# How a helical minibinder meets a Bartonella metal-associated domain

The starting design is a 92-residue helical minibinder that sits against a heavy-metal-associated domain-containing protein from an unclassified Bartonella. The target sequence may be just one domain of that protein.

Target: MSENADIVFRVADMTCGHCVKSVTNAIVEALPNAIVKADVASHLVTVSGTQDAAKVKQAIIDADYTPEAV

Starting design: SVENMSVEEIVELIKEAMRIHRGKLRELRKDLREVMEEIGPEKVEFKHVANLARNNGMPALYIIMKGGKNISKEKQKQVIRRLMELLEEALQ

Co-folded model of the target and the binder:
């Protein structure tokens, strides 16, 4: 098991390139060391460089998107 | 609060925000057109515009769009249609 498993959320309402940018910016503003990979086609947001899943979740909510834990 | 305002009252606030941010309206129009093209105009909500305002450094517009994010989707569509019309008029 990886000790540094990525944090993954499904964000079904992230449906456009500007949506990806907005979610990414919100997470990096909250967690400046985070590395974010967001994919419109799968609606998945994968975050590494942090273990704080609660803070990632809250950043997505604060941008008015709806995260669901995978 | 924006949640209790009519469409017309919200549009008047947007006009003032556009005046404050007039040097950024061309970029806002470009970004809003891109969102509309990608997801369809009928699916654009206040949250999309709020995030564009945040990304472009438009705090007066951000406050309006964030404050109204929970009004009915029909009111949001009417306001966003008016915003786009105002942007096109301002940038002719």
């Amino acid at each position: 098991m990886s000790e540094n498993a990525d944090i993954v959320f499904r964000v079904a309402d992230m449906t456009c390139g500007h949506c990806v940018k907005s979610v990414t910016n919100a997470i990096v503003e909250a967690l400046p060391n985070a590395i974010v990979k967001a994919d419109v086609a799968s609606h998945l947001v994968t975050v590494s460089g942090t273990q704080d899943a609660a803070k990632v979740k809250q950043a997505i909510i604060d941008a008015d998107y709806t995260p669901e834990a995978v | 609060s924006v949640e209790n305002m009519s469409v017309e009252e919200i549009v008047e606030l947007i006009k003032e925000a556009m005046r404050i941010h007039r040097g950024k309206l061309r970029e806002l129009r470009k970004d809003l057109r891109e969102v509309m093209e990608e997801i369809g105009p009928e699916k654009v909500e206040f949250k999309h515009v709020a995030n564009l305002a945040r990304n472009n450094g438009m705090p007066a517009l951000y406050i309006i769009m964030k404050g109204g994010k929970n009004i009915s989707k029909e009111k949001q569509k009417q306001v966003i249609r008016r915003l786009m019309e105002l942007l096109e008029e301002a940038l002719q």

The binder's helix 2 lies against the target's Thr15, Cys16, Gly17 and His18. Helix 3 reaches the target's helical Ser22, Asn25 and Glu29, as well as Asp13 in a loop. Lysines from helix 3, helix 4 and a loop gather around the target's Asp64.

All structures and outcomes here are computed, and no affinity has been measured. Each round makes a replacement in the binder and compares it with the running best, initially the starting design.

## Around the target's Ser22, His18 and Asp64

Would Asn51Gln be a gain or a loss for predicted binding? The binder's Asn51, on helix 3, rests against the target's Ser22 and hydrogen-bonds to the backbone of Ala63.

A large loss. Glutamine keeps both contacts, but the binder's Lys47 loses its hydrogen bond to the backbone of target Asp64. The extra methylene may nudge neighboring residues out of position.

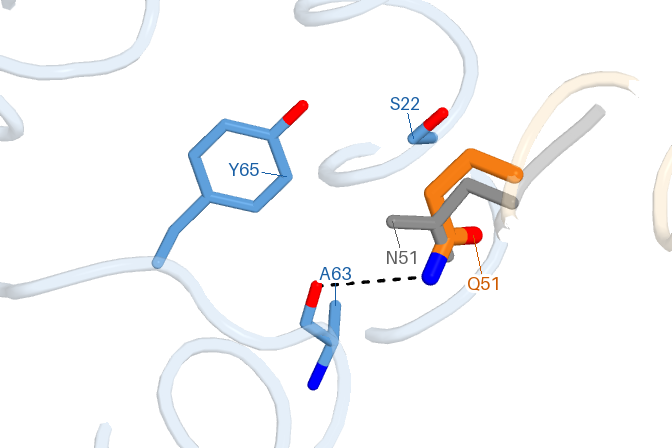
Asn51Gln near Ser22, Ala63 and Tyr65, with the old side chain in gray, the new one in orange and target residues in blue. These views use one predicted model apiece and draw its polar contacts as dashes; the discussion ignores those that don't recur across predictions.

Does the Glu34Asp variant lose or gain predicted affinity? Glu34, on helix 2, hydrogen-bonds to the target's His18.

It loses affinity in the model. Aspartate only grazes the histidine. The charge is unchanged, so the shorter side chain probably lacks the reach to make the bond.

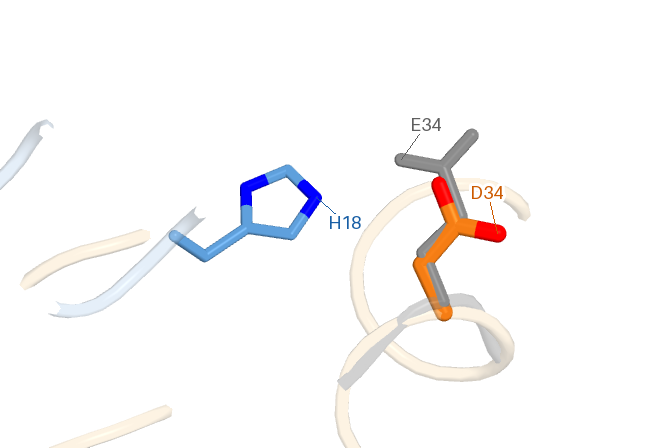
Glu34Asp beside the target's His18.

Is Lys66Gln expected to lose affinity for the target? Lys66, on helix 4, forms a salt bridge with the target's Asp64 and a hydrogen bond to the backbone of Asp62.

Yes, and by a wide margin. Glutamine makes only faint contact with Asp64. Elsewhere, the binder's Asn55 meets target Lys21, while Ile39 leaves target Cys16. A shorter, neutral amide seems a poor substitute for lysine's charged tip.

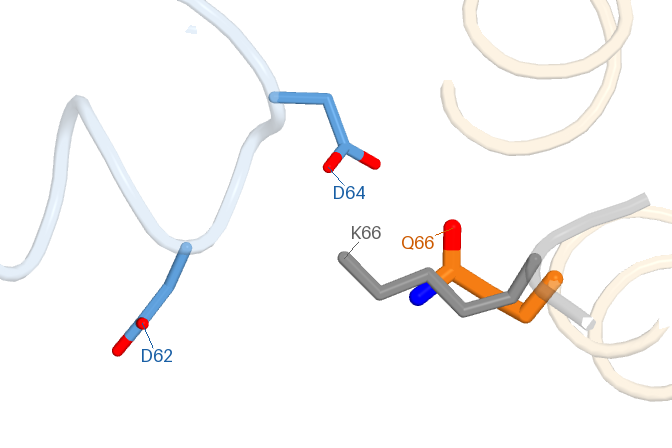
Lys66Gln with the target's Asp62 and Asp64.

How does Glu34Lys compare with the running best in predicted affinity? It reverses the charge of the side chain that hydrogen-bonds to target His18.

It falls far short. Lysine lies against the histidine without bonding to it, and the binder's Asp31 picks up a hydrogen bond to His18. That apparently does not compensate, suggesting that an acceptor is needed at position 34 itself.

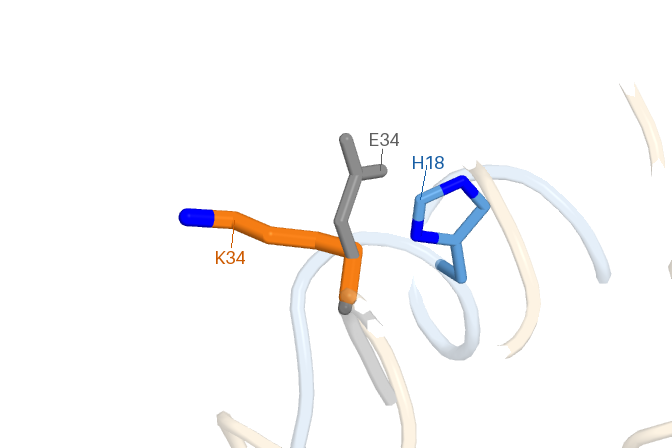
Glu34Lys next to the target's His18.

Does Lys69Ala compromise recognition of the target in the model? The binder's Lys69, in a loop, leans on the target's Asp64 and forms a salt bridge with it.

Yes, severely. Alanine hardly reaches Asp64, and a new contact between binder Asn55 and target Lys21 does not rescue the design. The missing charge pair is the likely cause.

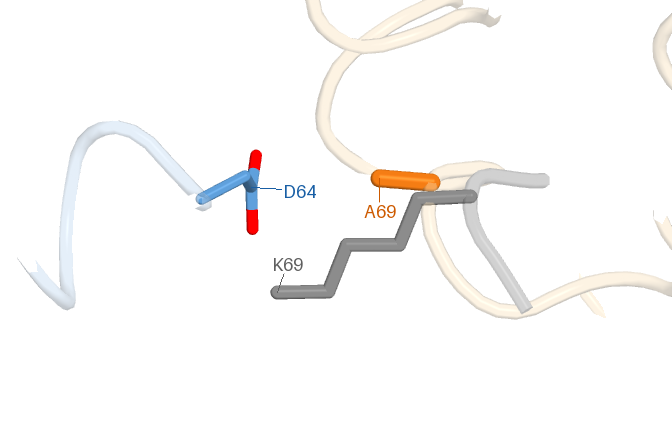
Lys69Ala opposite the target's Asp64.

## Helix 2 and the target's loops

If only better predicted binding counts, does Glu38Ala qualify? Glu38, on helix 2, touches the target's Cys16 and hydrogen-bonds to the backbone of Gly17.

It doesn't; predicted binding is about flat, and the starting design stays. Alanine gives up the hydrogen bond and just brushes Cys16, so these glutamate contacts appear to contribute little overall.

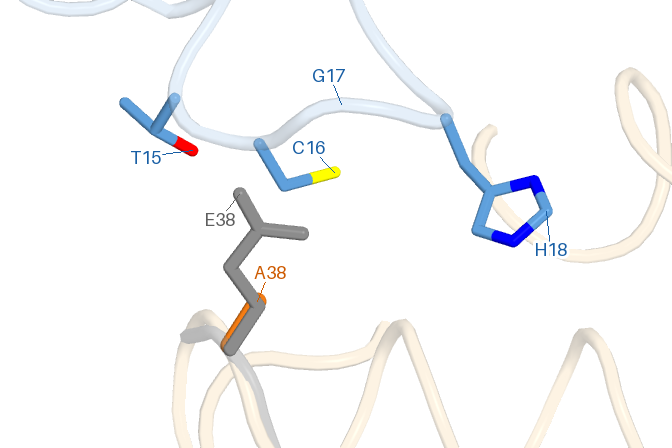
Glu38Ala alongside target residues Thr15 through His18.

Would Ile39Leu help or hurt predicted binding? Ile39, also on helix 2, nestles against the target's Thr15 and Cys16.

It helps, and Leu39 is carried forward in the new running best. Leucine keeps the Cys16 contact and drops Thr15, so added contacts cannot explain the gain. Leucine branches farther from the backbone and suits helices better than isoleucine, which may improve the fit.

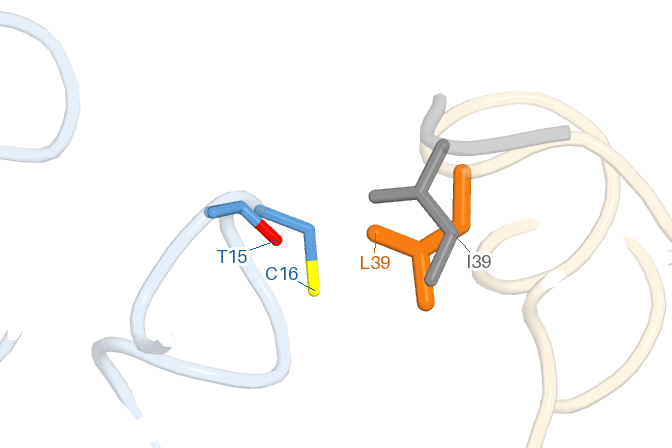
Ile39Leu with the target's Thr15 and Cys16.

Relative to this running best, does Glu34Tyr gain or lose modelled affinity? An aromatic ring replaces the glutamate that bonds to target His18.

It loses a great deal. Tyrosine sits against the histidine but makes no hydrogen bond to it. As with aspartate and lysine, the result suggests that being near His18 is not enough without a well-placed acceptor.

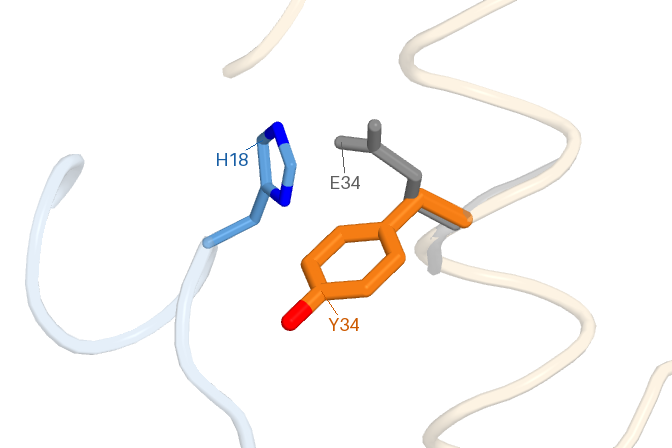
Glu34Tyr facing the target's His18.

Does the Lys66Ser variant lose predicted affinity? A small hydroxyl side chain replaces the lysine that links the target's Asp62 backbone and Asp64.

Yes, heavily. Serine has no lasting contact with the target. It is polar, but presumably too short to cross the gap, and it has no charge to pair with the aspartate.

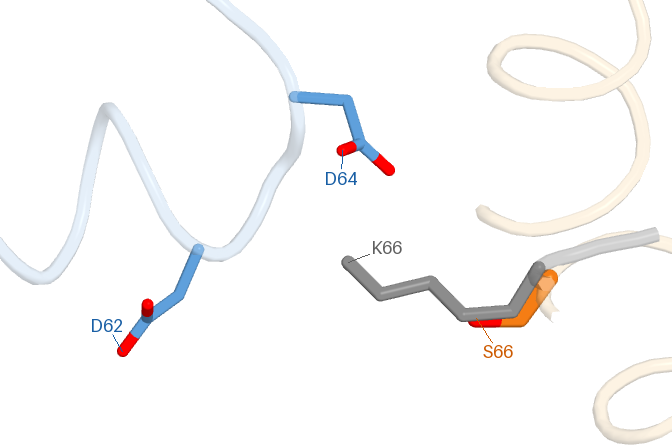
Lys66Ser near the target's Asp62 and Asp64.

How does Glu38Val measure up to the running best in computed affinity? The glutamate it replaces lies beside target Cys16 and bonds to the Gly17 backbone.

It falls well below. Valine retains the Cys16 contact without the hydrogen bond, while binder Asn55 gains a bond to target Ser22. Alanine also lacked the Gly17 bond and was tolerated, albeit next to Ile39, so valine's branching close to the helix backbone is the likelier problem.

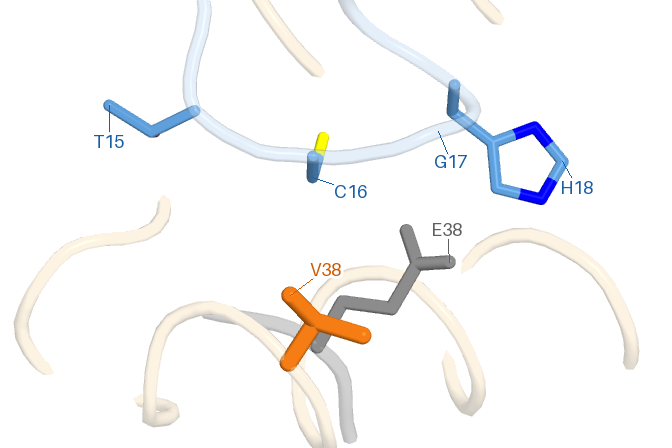
Glu38Val beside the target's Cys16 and Gly17.

Is Glu38Tyr predicted to compromise recognition? It puts a large ring in place of the same glutamate, by the target's Cys16 and Gly17.

Yes, the predicted loss is large. The model cannot settle on a reliable arrangement for the complex, so there are no new contacts to interpret. Perhaps this spot accepts a small or flexible side chain but cannot accommodate rigid bulk.

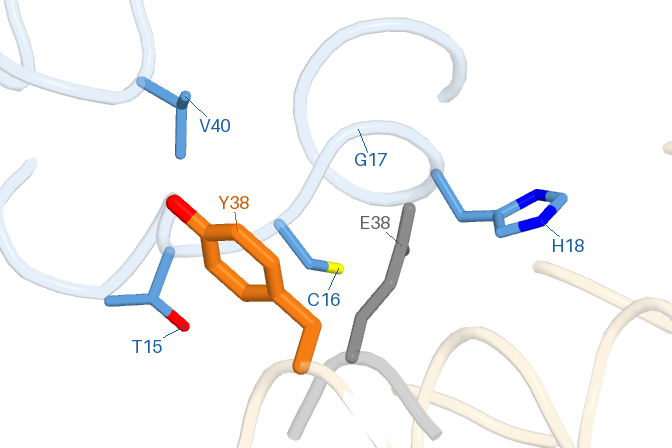
Glu38Tyr with target residues Thr15 through His18 and Val40.

## The target's helical face and nearby Cys16

Does Asn55Leu qualify as an improvement in predicted binding? Asn55, on helix 3, hydrogen-bonds to the target's Asn25.

It qualifies, and Leu55 joins Leu39 in the running best. Leucine trades the hydrogen bond for close contact with the target's Lys21 and Asn25. Polar residues have nonpolar stretches too, and covering these, especially lysine's long carbon chain, may be worth more than a bond that competes with water.

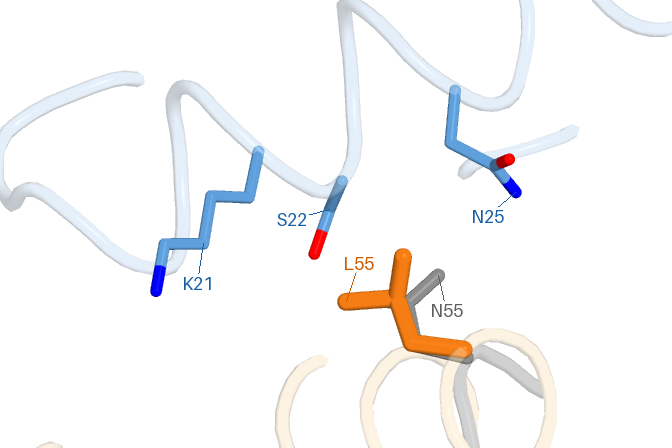
Asn55Leu with the target's Lys21, Ser22 and Asn25.

With Leu55 in place, would Leu39Ile be a predicted gain or loss? The binder's Leu39 rests against target Cys16, and this replacement restores the starting residue.

A loss. Isoleucine again touches both Thr15 and Cys16, yet fares worse. The preference for leucine holds with either residue at position 55, which points to shape or helix compatibility as the cause.

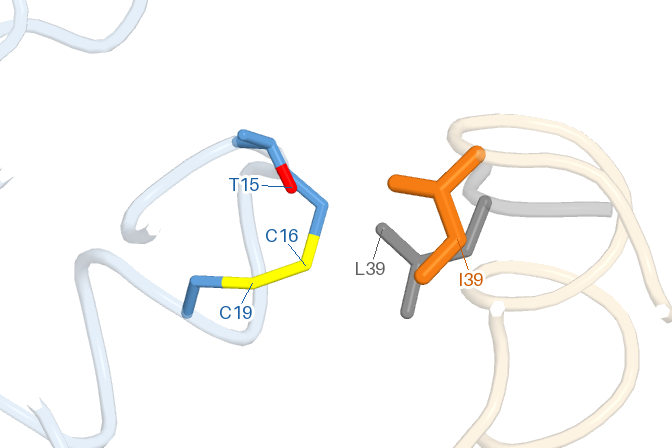
Leu39Ile near the target's Thr15, Cys16 and Cys19.

Does Arg54Tyr lose or gain predicted affinity against the running best? Arg54, on helix 3, forms a salt bridge with the target's Glu29 and now also touches Ala26.

It loses affinity in the model. Tyrosine lies against Glu29 and hydrogen-bonds to it, but leaves Ala26, while binder Lys66 settles against target Asp64. A neutral hydrogen bond probably cannot make up for the charge pair and the Ala26 contact.

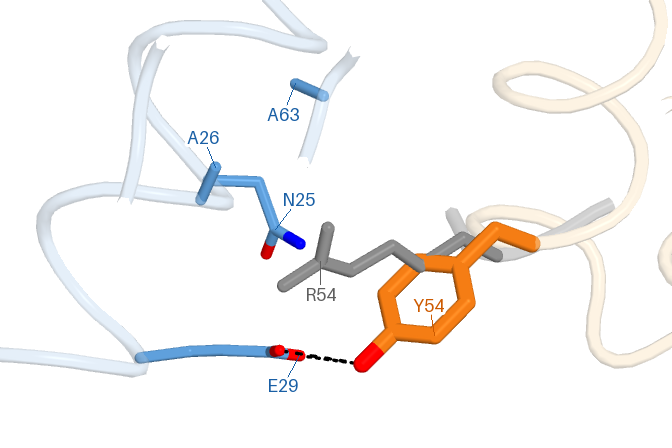
Arg54Tyr with the target's Asn25, Ala26 and Glu29.

## The target's acidic patch and Cys16 loop

Is the Lys66Arg variant expected to lose affinity? It keeps the positive charge of the lysine that engages the target's Asp64 and the Asp62 backbone.

Yes, the expected drop is steep. Arginine makes neither interaction and only skims Asp62. Together with glutamine and serine, this suggests that the site needs lysine's particular reach and compact tip as well as its charge.

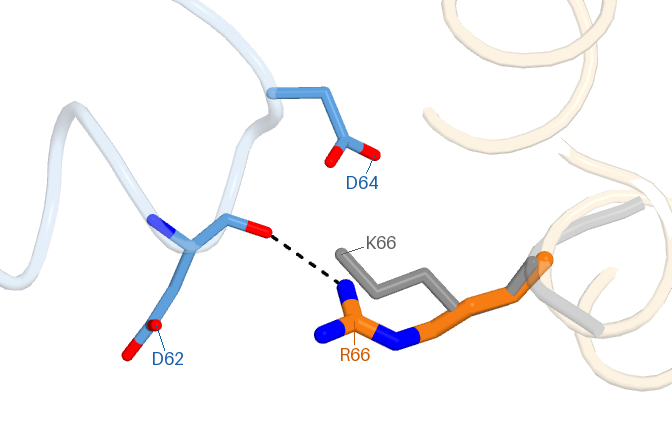
Lys66Arg by the target's Asp62 and Asp64.

Where does Lys47Arg stand against the running best in predicted affinity? Lys47, on helix 3, forms a salt bridge with target Asp13, hydrogen-bonds to the Asp64 backbone, and lies along Asp64 and Tyr65.

It matches closely, and lysine stays. Arginine preserves the salt bridge and backbone bond, and rests against Asp13 and Asp64 while leaving Tyr65. Keeping those polar links probably explains the tie.

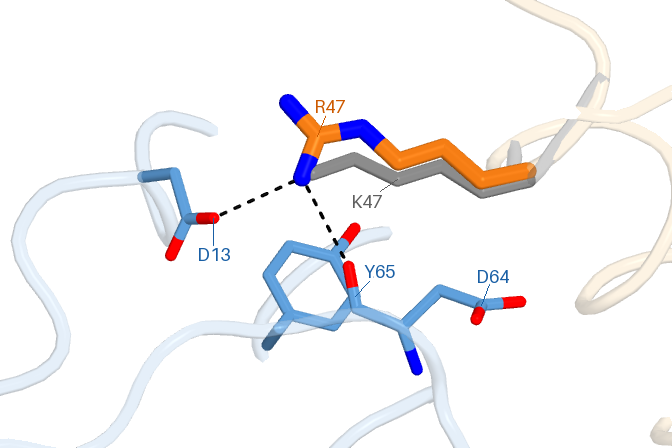
Lys47Arg among the target's Asp13, Asp64 and Tyr65.

Does Leu39Lys compromise predicted recognition? A charged side chain replaces the leucine that sits against target Cys16.

Yes, greatly. Lysine still contacts Cys16 and even adds a hydrogen bond to target Thr15. The likely cost is moving a charge partly out of water at a spot better suited to a nonpolar residue.

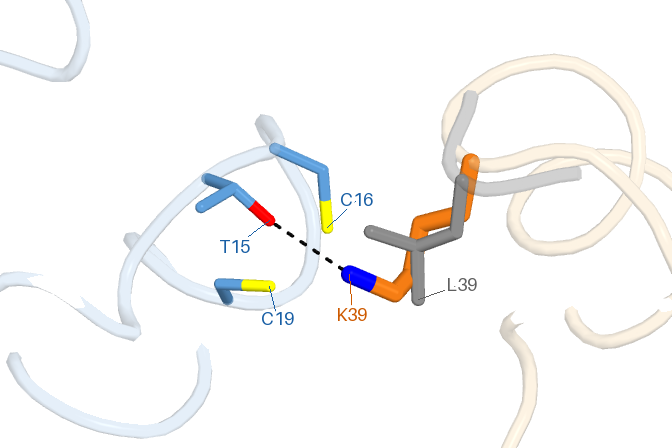
Leu39Lys beside the target's Thr15, Cys16 and Cys19.

If the bar is stronger predicted binding, does Lys69Arg clear it? The loop residue Lys69 lies against target Asp64 and pairs with its charge.

It doesn't; predicted binding is essentially level, so lysine is kept. Arginine holds the salt bridge without lying as closely along Asp64. Set beside alanine, this suggests that the charge pair is what matters here.

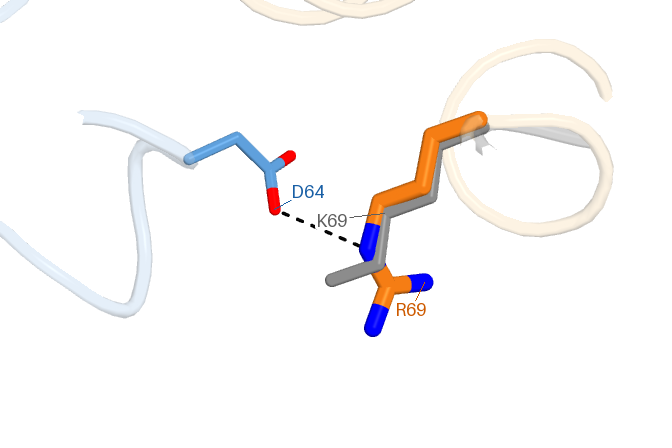
Lys69Arg with the target's Asp64.

## What this target wants from a binder

The overall best is Ile39Leu/Asn55Leu, which has a confidently modelled interface and is predicted to bind better than the starting design.

Final design: SVENMSVEEIVELIKEAMRIHRGKLRELRKDLREVMEELGPEKVEFKHVANLARLNGMPALYIIMKGGKNISKEKQKQVIRRLMELLEEALQ

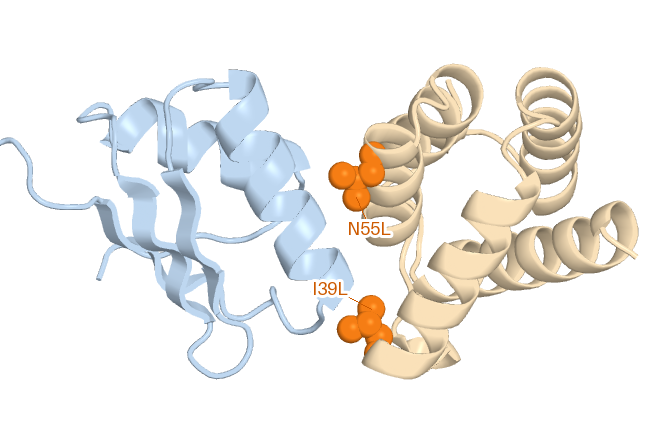
The whole final complex, with the target in pale blue, the binder in pale orange and the side chains that differ from the start as orange spheres.

The predictions favor positive side chains facing the target's acidic residues. Binder position 66 is the strictest of these, with lysine preferred to every alternative tried. Positions 47 and 69 accept lysine or arginine, and arginine beats tyrosine at 54, opposite target Glu29.

For hydrogen bonding, they favor glutamate at binder position 34, reaching target His18, and asparagine over the longer glutamine at 51. The binder's Asp31, Val35 and Leu52 also touch His18, but were never varied. For nonpolar contact, they favor leucine at 39, against target Cys16, and at 55, against target Lys21 and Asn25.

The predictions argue against valine or tyrosine at binder position 38, where glutamate or alanine will do, and against isoleucine or, especially, lysine at 39. Above all, they warn against giving up the hydrogen bond from position 34 to the target's His18, or the salt bridges from 66 and 69 to its Asp64.